# Single-residue replacements in a minibinder against the ChsH2 zinc ribbon protein

The target was the ChsH2 rubredoxin-like zinc ribbon domain-containing protein from Pseudooceanicola.

Target sequence: MQLEKPDLYRLAEDGRTLVLRAARCGACDALTFPISPYGCTACGAPADRVREEAMAGAAQLLTFITIHQKLVPTITAPCVVGEARLANGAIQEIMLEGGEERFADDMEIVAVPVELARKDGPVIGCRFVPATEVS

Starting binder sequence: GFFDPEEEAILRELLRHQRENPNAGYEVVMLFENKETGEYVLSEEPEYAETEEEAREIYRENRRDYEENPEDYEDEDYTIVSIVPLR

Backbone model:
Amino acid sequence: MQLEKPDLYRLAEDGRTLVLRAARCGACDALTFPISPYGCTACGAPADRVREEAMAGAAQLLTFITIHQKLVPTITAPCVVGEARLANGAIQEIMLEGGEERFADDMEIVAVPVELARKDGPVIGCRFVPATEVS
Amino acid sequence: GFFDPEEEAILRELLRHQRENPNAGYEVVMLFENKETGEYVLSEEPEYAETEEEAREIYRENRRDYEENPEDYEDEDYTIVSIVPLR
Repeated sequence: MQLEKPDLYRLAEDGRTLVLRAARCGACDALTFPISPYGCTACGAPADRVREEAMAGAAQLLTFITIHQKLVPTITAPCVVGEARLANGAIQEIMLEGGEERFADDMEIVAVPVELARKDGPVIGCRFVPATEVS
Repeated sequence: GFFDPEEEAILRELLRHQRENPNAGYEVVMLFENKETGEYVLSEEPEYAETEEEAREIYRENRRDYEENPEDYEDEDYTIVSIVPLR
């Protein structure tokens, strides 16, 4: 079964969560997400100074909304989307799993694999759930 | 990111609005695109509701009005992108 976005994440060794594929800069030591093929997005160092480093999928949910109507082709409504602080401190728009009643501002959340139906068979998507639901 | 850049820009504006306008209720907002710059902006006067059901009804009414009168949702500078019920 393929990952929906293999450039962004992969299964963690626990087989139950995801890790994010981040870029560690050898010039400025920044950890950035996602990986740019053109080099470090923090300082501009060339790509040969940047290496992939797994970043924990743990995050803190800052705010979230429910989208009740399809806005763009790739989002199926209804869906809950959020603004989360990732492990590297960056703020990223993310997709949450399940309904808004599961979540609260400032909640600890974690990236998990979710099976998504596709025409060519299921794929593994990345969604965030309350961290207390994953031991 | 997890979304295409255009999707991310839309979501960022909606999430910024939610963060800057916390309330106890639900709201229905309209999202517009500036035809010249491509920037997204929200309607200045959201409609508020006390319950999710009331917000969905407001959304349905606004959606119907848009479908019947689409010319009212575009002018020289802006065009509507979406009508968004939020919590």

All structures and effects described here were predicted by computation, and none was measured experimentally.

## L15A

The L15A replacement, in the binder's first helix, was computed to be unfavorable relative to the starting design. Leu15 had rested against target Thr63, Phe64, Ile65, Gly82 and Glu83, whereas alanine reached only Glu83. Binder Arg87 also lost contact with target Glu100. A methyl group was probably too small to cover this patch of target strands, and the starting design remained the incumbent.

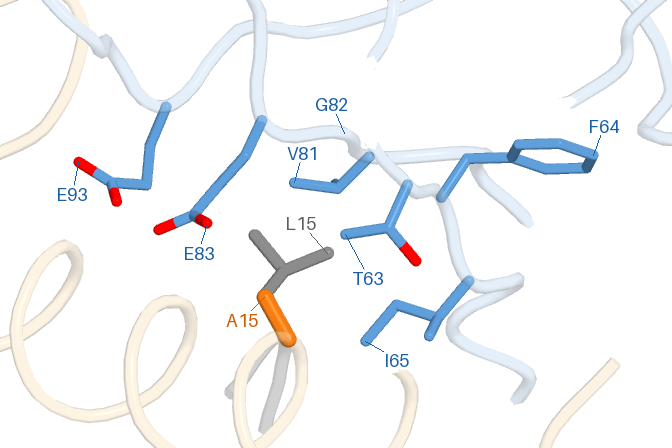
L15A is shown with target Thr63, Phe64, Ile65, Gly82 and Glu83, with the old side chain in gray, the new one in orange and target residues in blue. The close-ups each come from a single predicted structure, whose polar contacts are dashed; a bond that most other predictions lack is treated as absent in the text.

## E52A

Predicted affinity was essentially unchanged by E52A, in the second helix. Binder Glu52 had only grazed target His68, and alanine made no persistent contact, suggesting that the glutamate contributed little. Elsewhere, binder Glu7 gained a hydrogen bond to the backbone of target Thr74, while binder Glu8 drew away from target Glu93. The mutant was not kept.

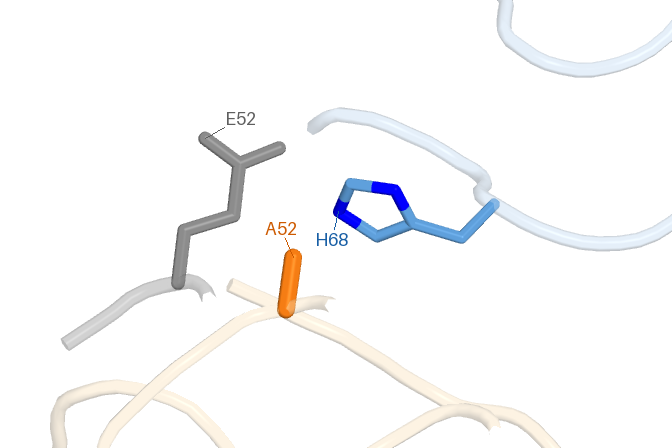
E52A is shown beside target His68.

## Q18R

With Q18R, in the first helix, predicted affinity increased. Binder Gln18 had lain against target Ile65, and arginine extended this contact to Thr63. Binder Ile10 also came to touch target Leu71. No salt bridge appeared for the arginine, so the gain may have come from its longer side chain covering more of the target strand. This mutant became the incumbent.

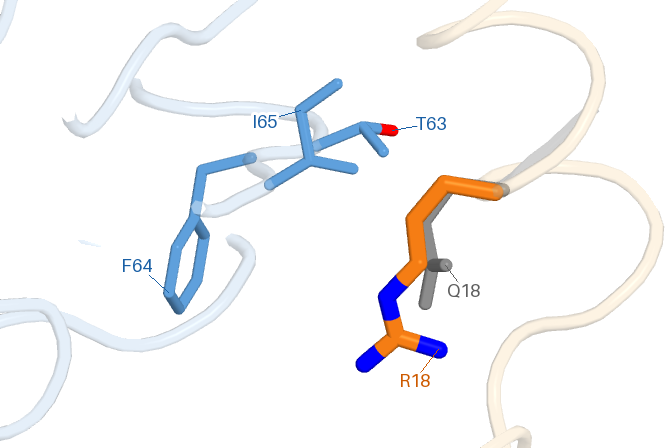
Q18R is shown with target Thr63, Phe64 and Ile65.

## E44D

The E44D replacement, in a binder loop, was computed to be neutral. Neither glutamate nor aspartate engaged the target consistently. Shortening a side chain outside the interface while preserving its charge apparently mattered little, and Glu44 was retained.

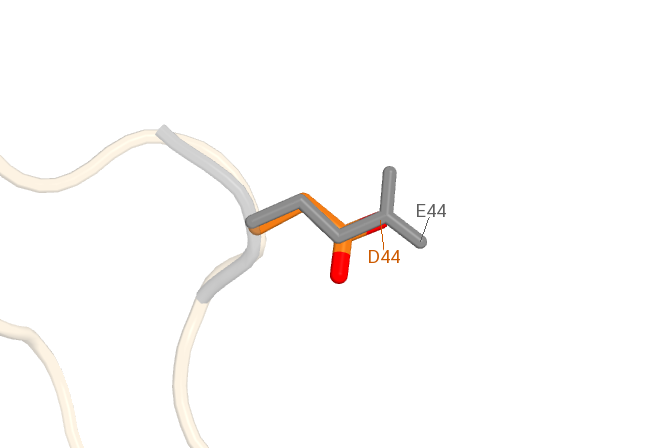
E44D is shown with no target residue near enough to be drawn.

## R19K

Exchanging arginine for lysine in the first helix, R19K, left predicted affinity about the same. Lys19 preserved the salt bridge that Arg19 had made with target Glu83. It also touched target Thr63, which binder Arg18 now ceased to contact. Farther away, binder Arg56 gained a hydrogen bond to the backbone of target His68, and binder Leu11 lost contact with target Ile75. Either positive side chain seemed adequate opposite Glu83, and the incumbent stood.

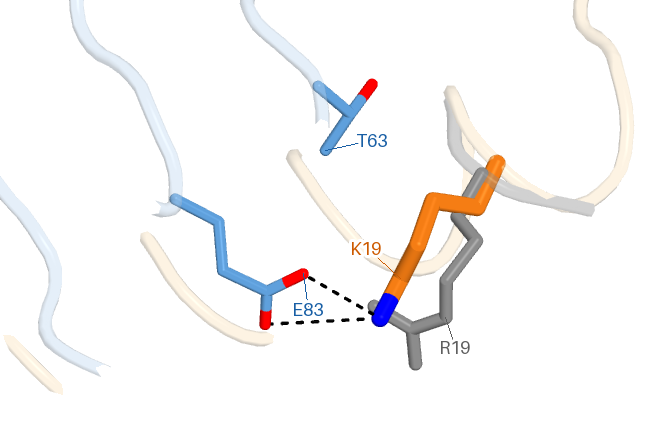
R19K is shown with target Thr63 and Glu83.

## Y59L

Predicted affinity decreased with Y59L, in the second helix. Leucine still lay against target Gln69, as Tyr59 had, but the binder's last strand loosened. Binder Pro85 lost its backbone hydrogen bond with target His68 and its contact with Gln69, and binder Arg87 lost its backbone hydrogen bond with target Thr66. The larger aromatic ring may have helped hold that strand against the target, so its removal could have acted indirectly. Tyr59 was retained.

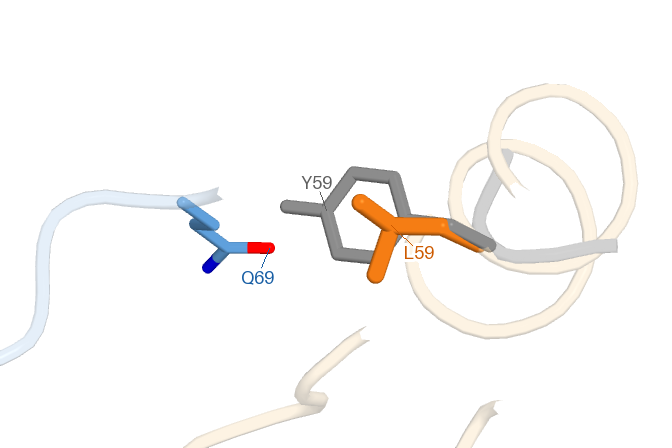
Y59L is shown beside target Gln69.

## L15Y

The L15Y mutant, altered in the first helix, was computed to be unfavorable. Tyrosine kept leucine's contacts with target Thr63, Ile65, Gly82 and Glu83, exchanged Phe64 for Val81, and formed a hydrogen bond to the Gly82 backbone. Although the binder's N-terminal region gained contacts, binder Leu11 separated from target Ile75, and binder Arg18 from target Thr63. Taken with L15A, this suggested a site matched to leucine's size and shape, where an added hydrogen bond did not compensate for a poorer fit. Leu15 stayed.

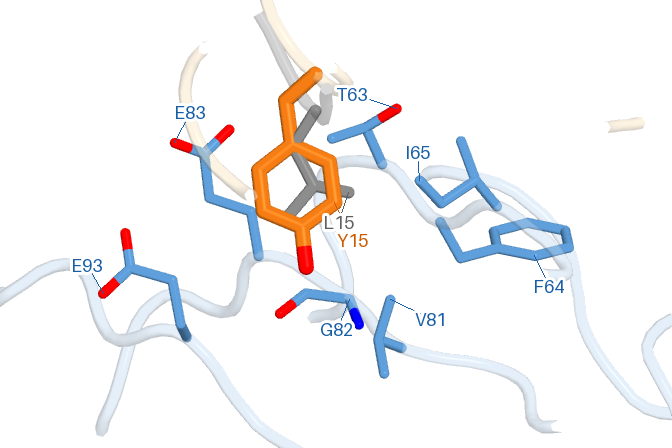
L15Y is shown with target Thr63, Phe64, Ile65, Val81, Gly82 and Glu83.

## I10Y

For I10Y, also in the first helix, predicted affinity decreased. Both isoleucine and tyrosine touched target Leu71, so the larger side chain found no new partner. Binder Glu52 gained a hydrogen bond to target His68, while binder Leu11 lost contact with target Ile75. These shifts did not clearly explain the decrease. The replacement was dropped.

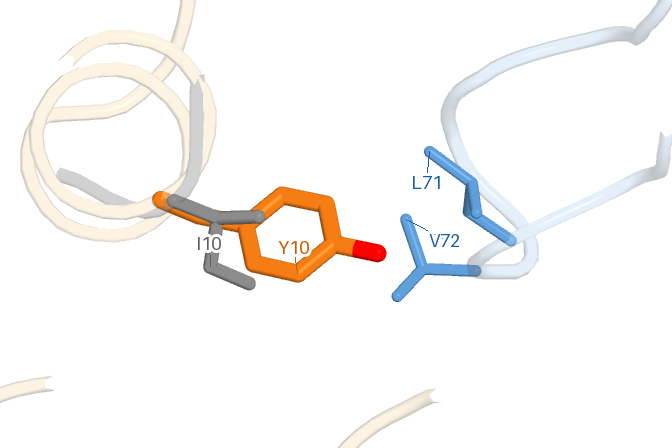
I10Y is shown with target Leu71 and Val72.

## E27S

The E27S replacement, in the binder's first strand, was computed to be favorable. Neither glutamate nor serine made a lasting contact with the target, but binder Leu14 newly reached target Ile67, and binder Tyr26 settled against target His68. The effect was presumably indirect, with a smaller, uncharged residue perhaps letting its neighbors sit closer to the target. The mutant, now carrying Q18R/E27S, became the incumbent.

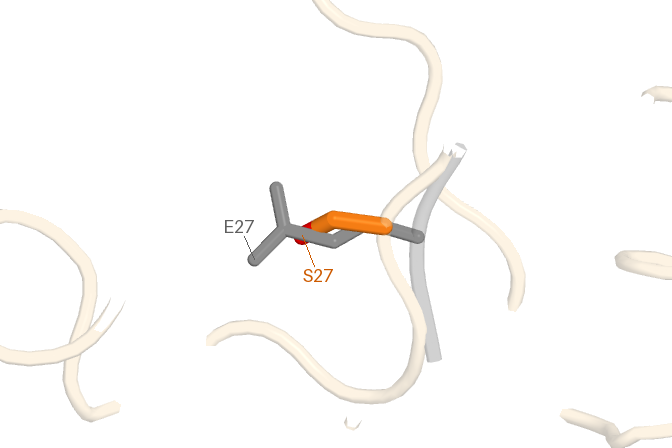
E27S is shown with no target residue close enough to appear.

## F2W

Introducing F2W, in the N-terminal loop, decreased predicted affinity. Binder Phe2 had occupied a largely hydrophobic pocket formed by target Leu8, Leu20, Phe33, Gln92, Ile94, Cys126 and Phe128. Tryptophan kept much of this environment and reached Tyr9, but it lost Phe128 and traded packing on Gln92 for a hydrogen bond. Meanwhile, binder Glu8 lost its own hydrogen bond to Gln92, and binder Tyr26 left target His68. The larger indole ring probably fitted the pocket less well, and Phe2 was kept.

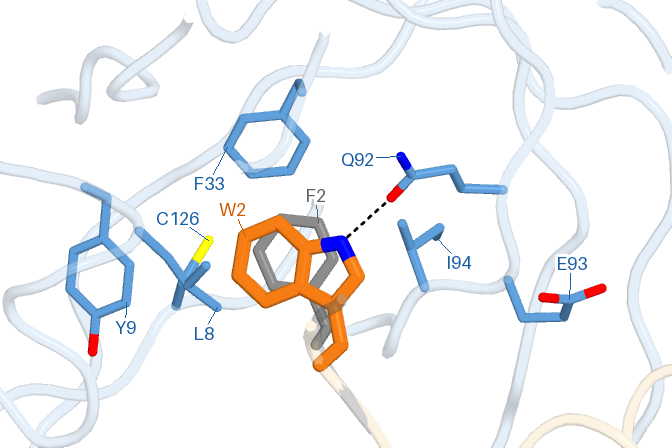
F2W is shown among target Leu8, Tyr9, Phe33, Gln92, Ile94 and Cys126.

## F3L

At the next loop position, F3L had no appreciable effect on predicted affinity. Binder Phe3 had contacted target Ile75, Glu93, Ile94 and Met95, of which leucine kept only Ile75 and Met95. Binder Glu7 also lost contact with target Ile75. Hydrophobic cover of Ile75 and Met95 appeared sufficient, without a need for an aromatic ring. The incumbent was unchanged.

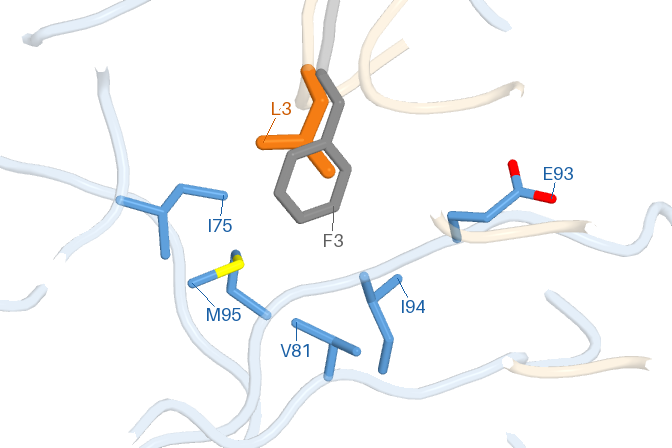
F3L is shown with target Ile75, Glu93, Ile94 and Met95.

## L11K

The L11K replacement, in the first helix, was computed to be strongly unfavorable. Leu11 had sat against target Ile75 and Val81, whereas lysine lay against Ile67 and Val81 and formed no salt bridge. Binder Leu15 gained contact with target Val81. The likely cost was that of placing a charged group among hydrophobic side chains with no partner to offset the loss of water. Leu11 was retained.

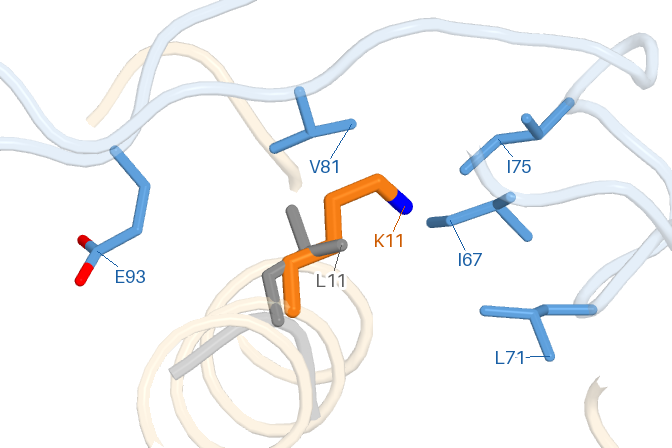
L11K is shown with target Ile67, Leu71, Ile75, Val81 and Glu93.

## L14F

Predicted affinity increased when L14F was made in the first helix. Phenylalanine preserved leucine's contacts with target Ile65 and Ile67 and extended to Leu71. Binder Leu86 also came to rest against target Ile67. This hydrophobic surface apparently had room for a broader side chain, with the ring spanning a target strand and the loop that follows it. The Q18R/E27S/L14F mutant became the incumbent.

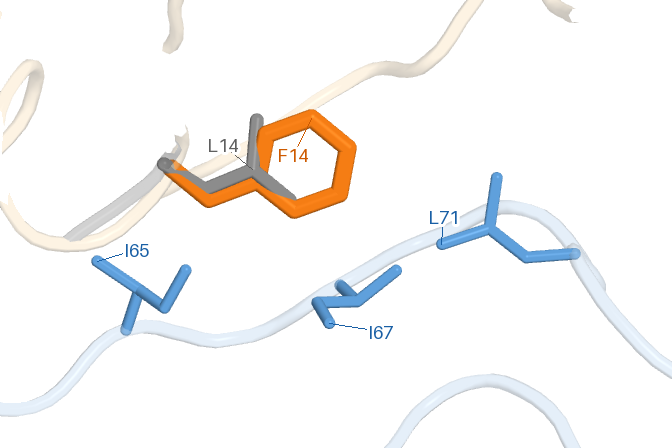
L14F is shown with target Ile65, Ile67 and Leu71.

## L86I

In the binder's last strand, L86I was computed to be roughly neutral. Leu86 had packed against target Ile65 and Ile67, whereas isoleucine only brushed Thr66, Ile67 and His68, and binder Phe14 lost contact with Ile67. Gains elsewhere may have offset these losses: binder Phe3 reached target Thr74, and binder Glu7 touched target Pro73 and formed a hydrogen bond to the Thr74 backbone. The replacement was not carried forward.

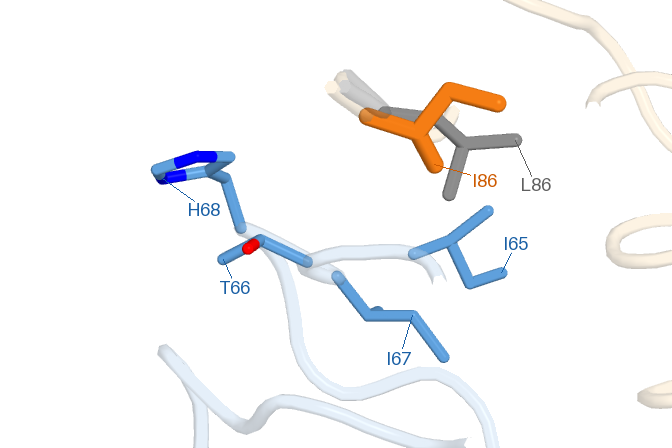
L86I is shown with target Ile65, Thr66, Ile67 and His68.

## V84R

Predicted affinity decreased sharply with V84R, in the same strand. Val84 had contacted target Leu71, but arginine made only glancing contact with Ile65, Thr66 and His68. Binder Pro85 lost its backbone hydrogen bond with target His68, binder Leu86 left target Ile67, and binder Arg18 left target Thr63. A long, charged side chain probably could not fit where the compact valine had sat, and so disturbed the strand's attachment. Val84 stayed.

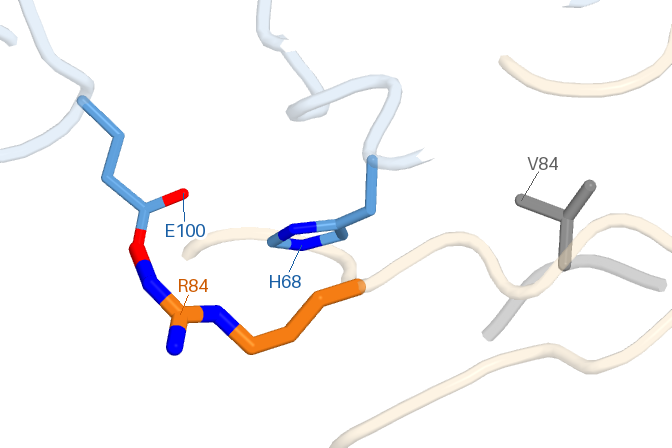
V84R is shown with target His68 and Glu100, with the old binder superimposed on the new pose.

## Y26E

The Y26E mutant, altered in the first strand, was computed to be highly unfavorable. Tyr26 had lain against target His68, and glutamate made no stable contact. The backbone hydrogen bond between binder Pro85 and target His68 was also lost, as were the contacts of binder Phe14 with target Ile67 and binder Arg18 with target Thr63. These scattered losses suggested that the ring supported the surrounding interface as well as touching His68. The incumbent was retained.

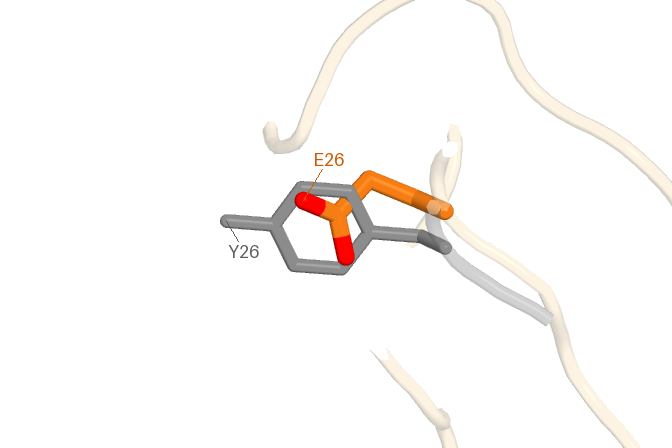
Y26E is shown with the old binder superimposed on the new pose and no target residue within drawing range.

## Final design and target preferences

The best design carried Q18R/E27S/L14F. Its predicted affinity was far higher than that of the starting design, and its interface was modelled with confidence.

Final binder sequence: GFFDPEEEAILREFLRHRRENPNAGYSVVMLFENKETGEYVLSEEPEYAETEEEAREIYRENRRDYEENPEDYEDEDYTIVSIVPLR

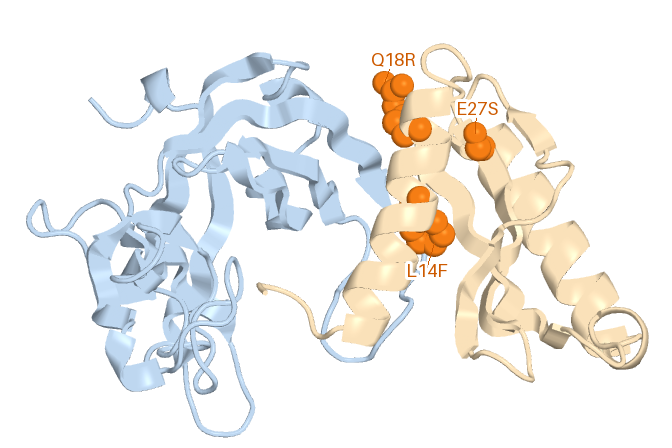
The final complex is shown with the target in pale blue, the binder in pale orange and the Q18R/E27S/L14F side chains as orange spheres.

The predictions favored closely fitted hydrophobic side chains in the binder's N-terminal loop and first helix. Phe2 suited the pocket lined by target Leu8, Phe33, Ile94 and Phe128, while either phenylalanine or leucine served at position 3. Leu11 covered target Val81, Phe14 spanned target Ile65, Ile67 and Leu71, and Leu15 fitted the patch around target Phe64 and Gly82. Beside these, arginine was preferred to glutamine at position 18, and either arginine or lysine at position 19 paired with target Glu83.

Along target Thr66 to Leu71, the predictions favored keeping the backbone hydrogen bonds of binder Pro85 and Arg87, with a compact valine at position 84, leucine or isoleucine at 86, and tyrosines at 26 and 59. Serine was preferred to glutamate at position 27, despite making no steady contact.

Above all, the predictions argued against charged replacements for binder Leu11, Tyr26 and Val84. They also disfavored shrinking Leu15 or Tyr59 and placing larger rings at positions 2, 10 or 15, even where the new side chain gained a hydrogen bond.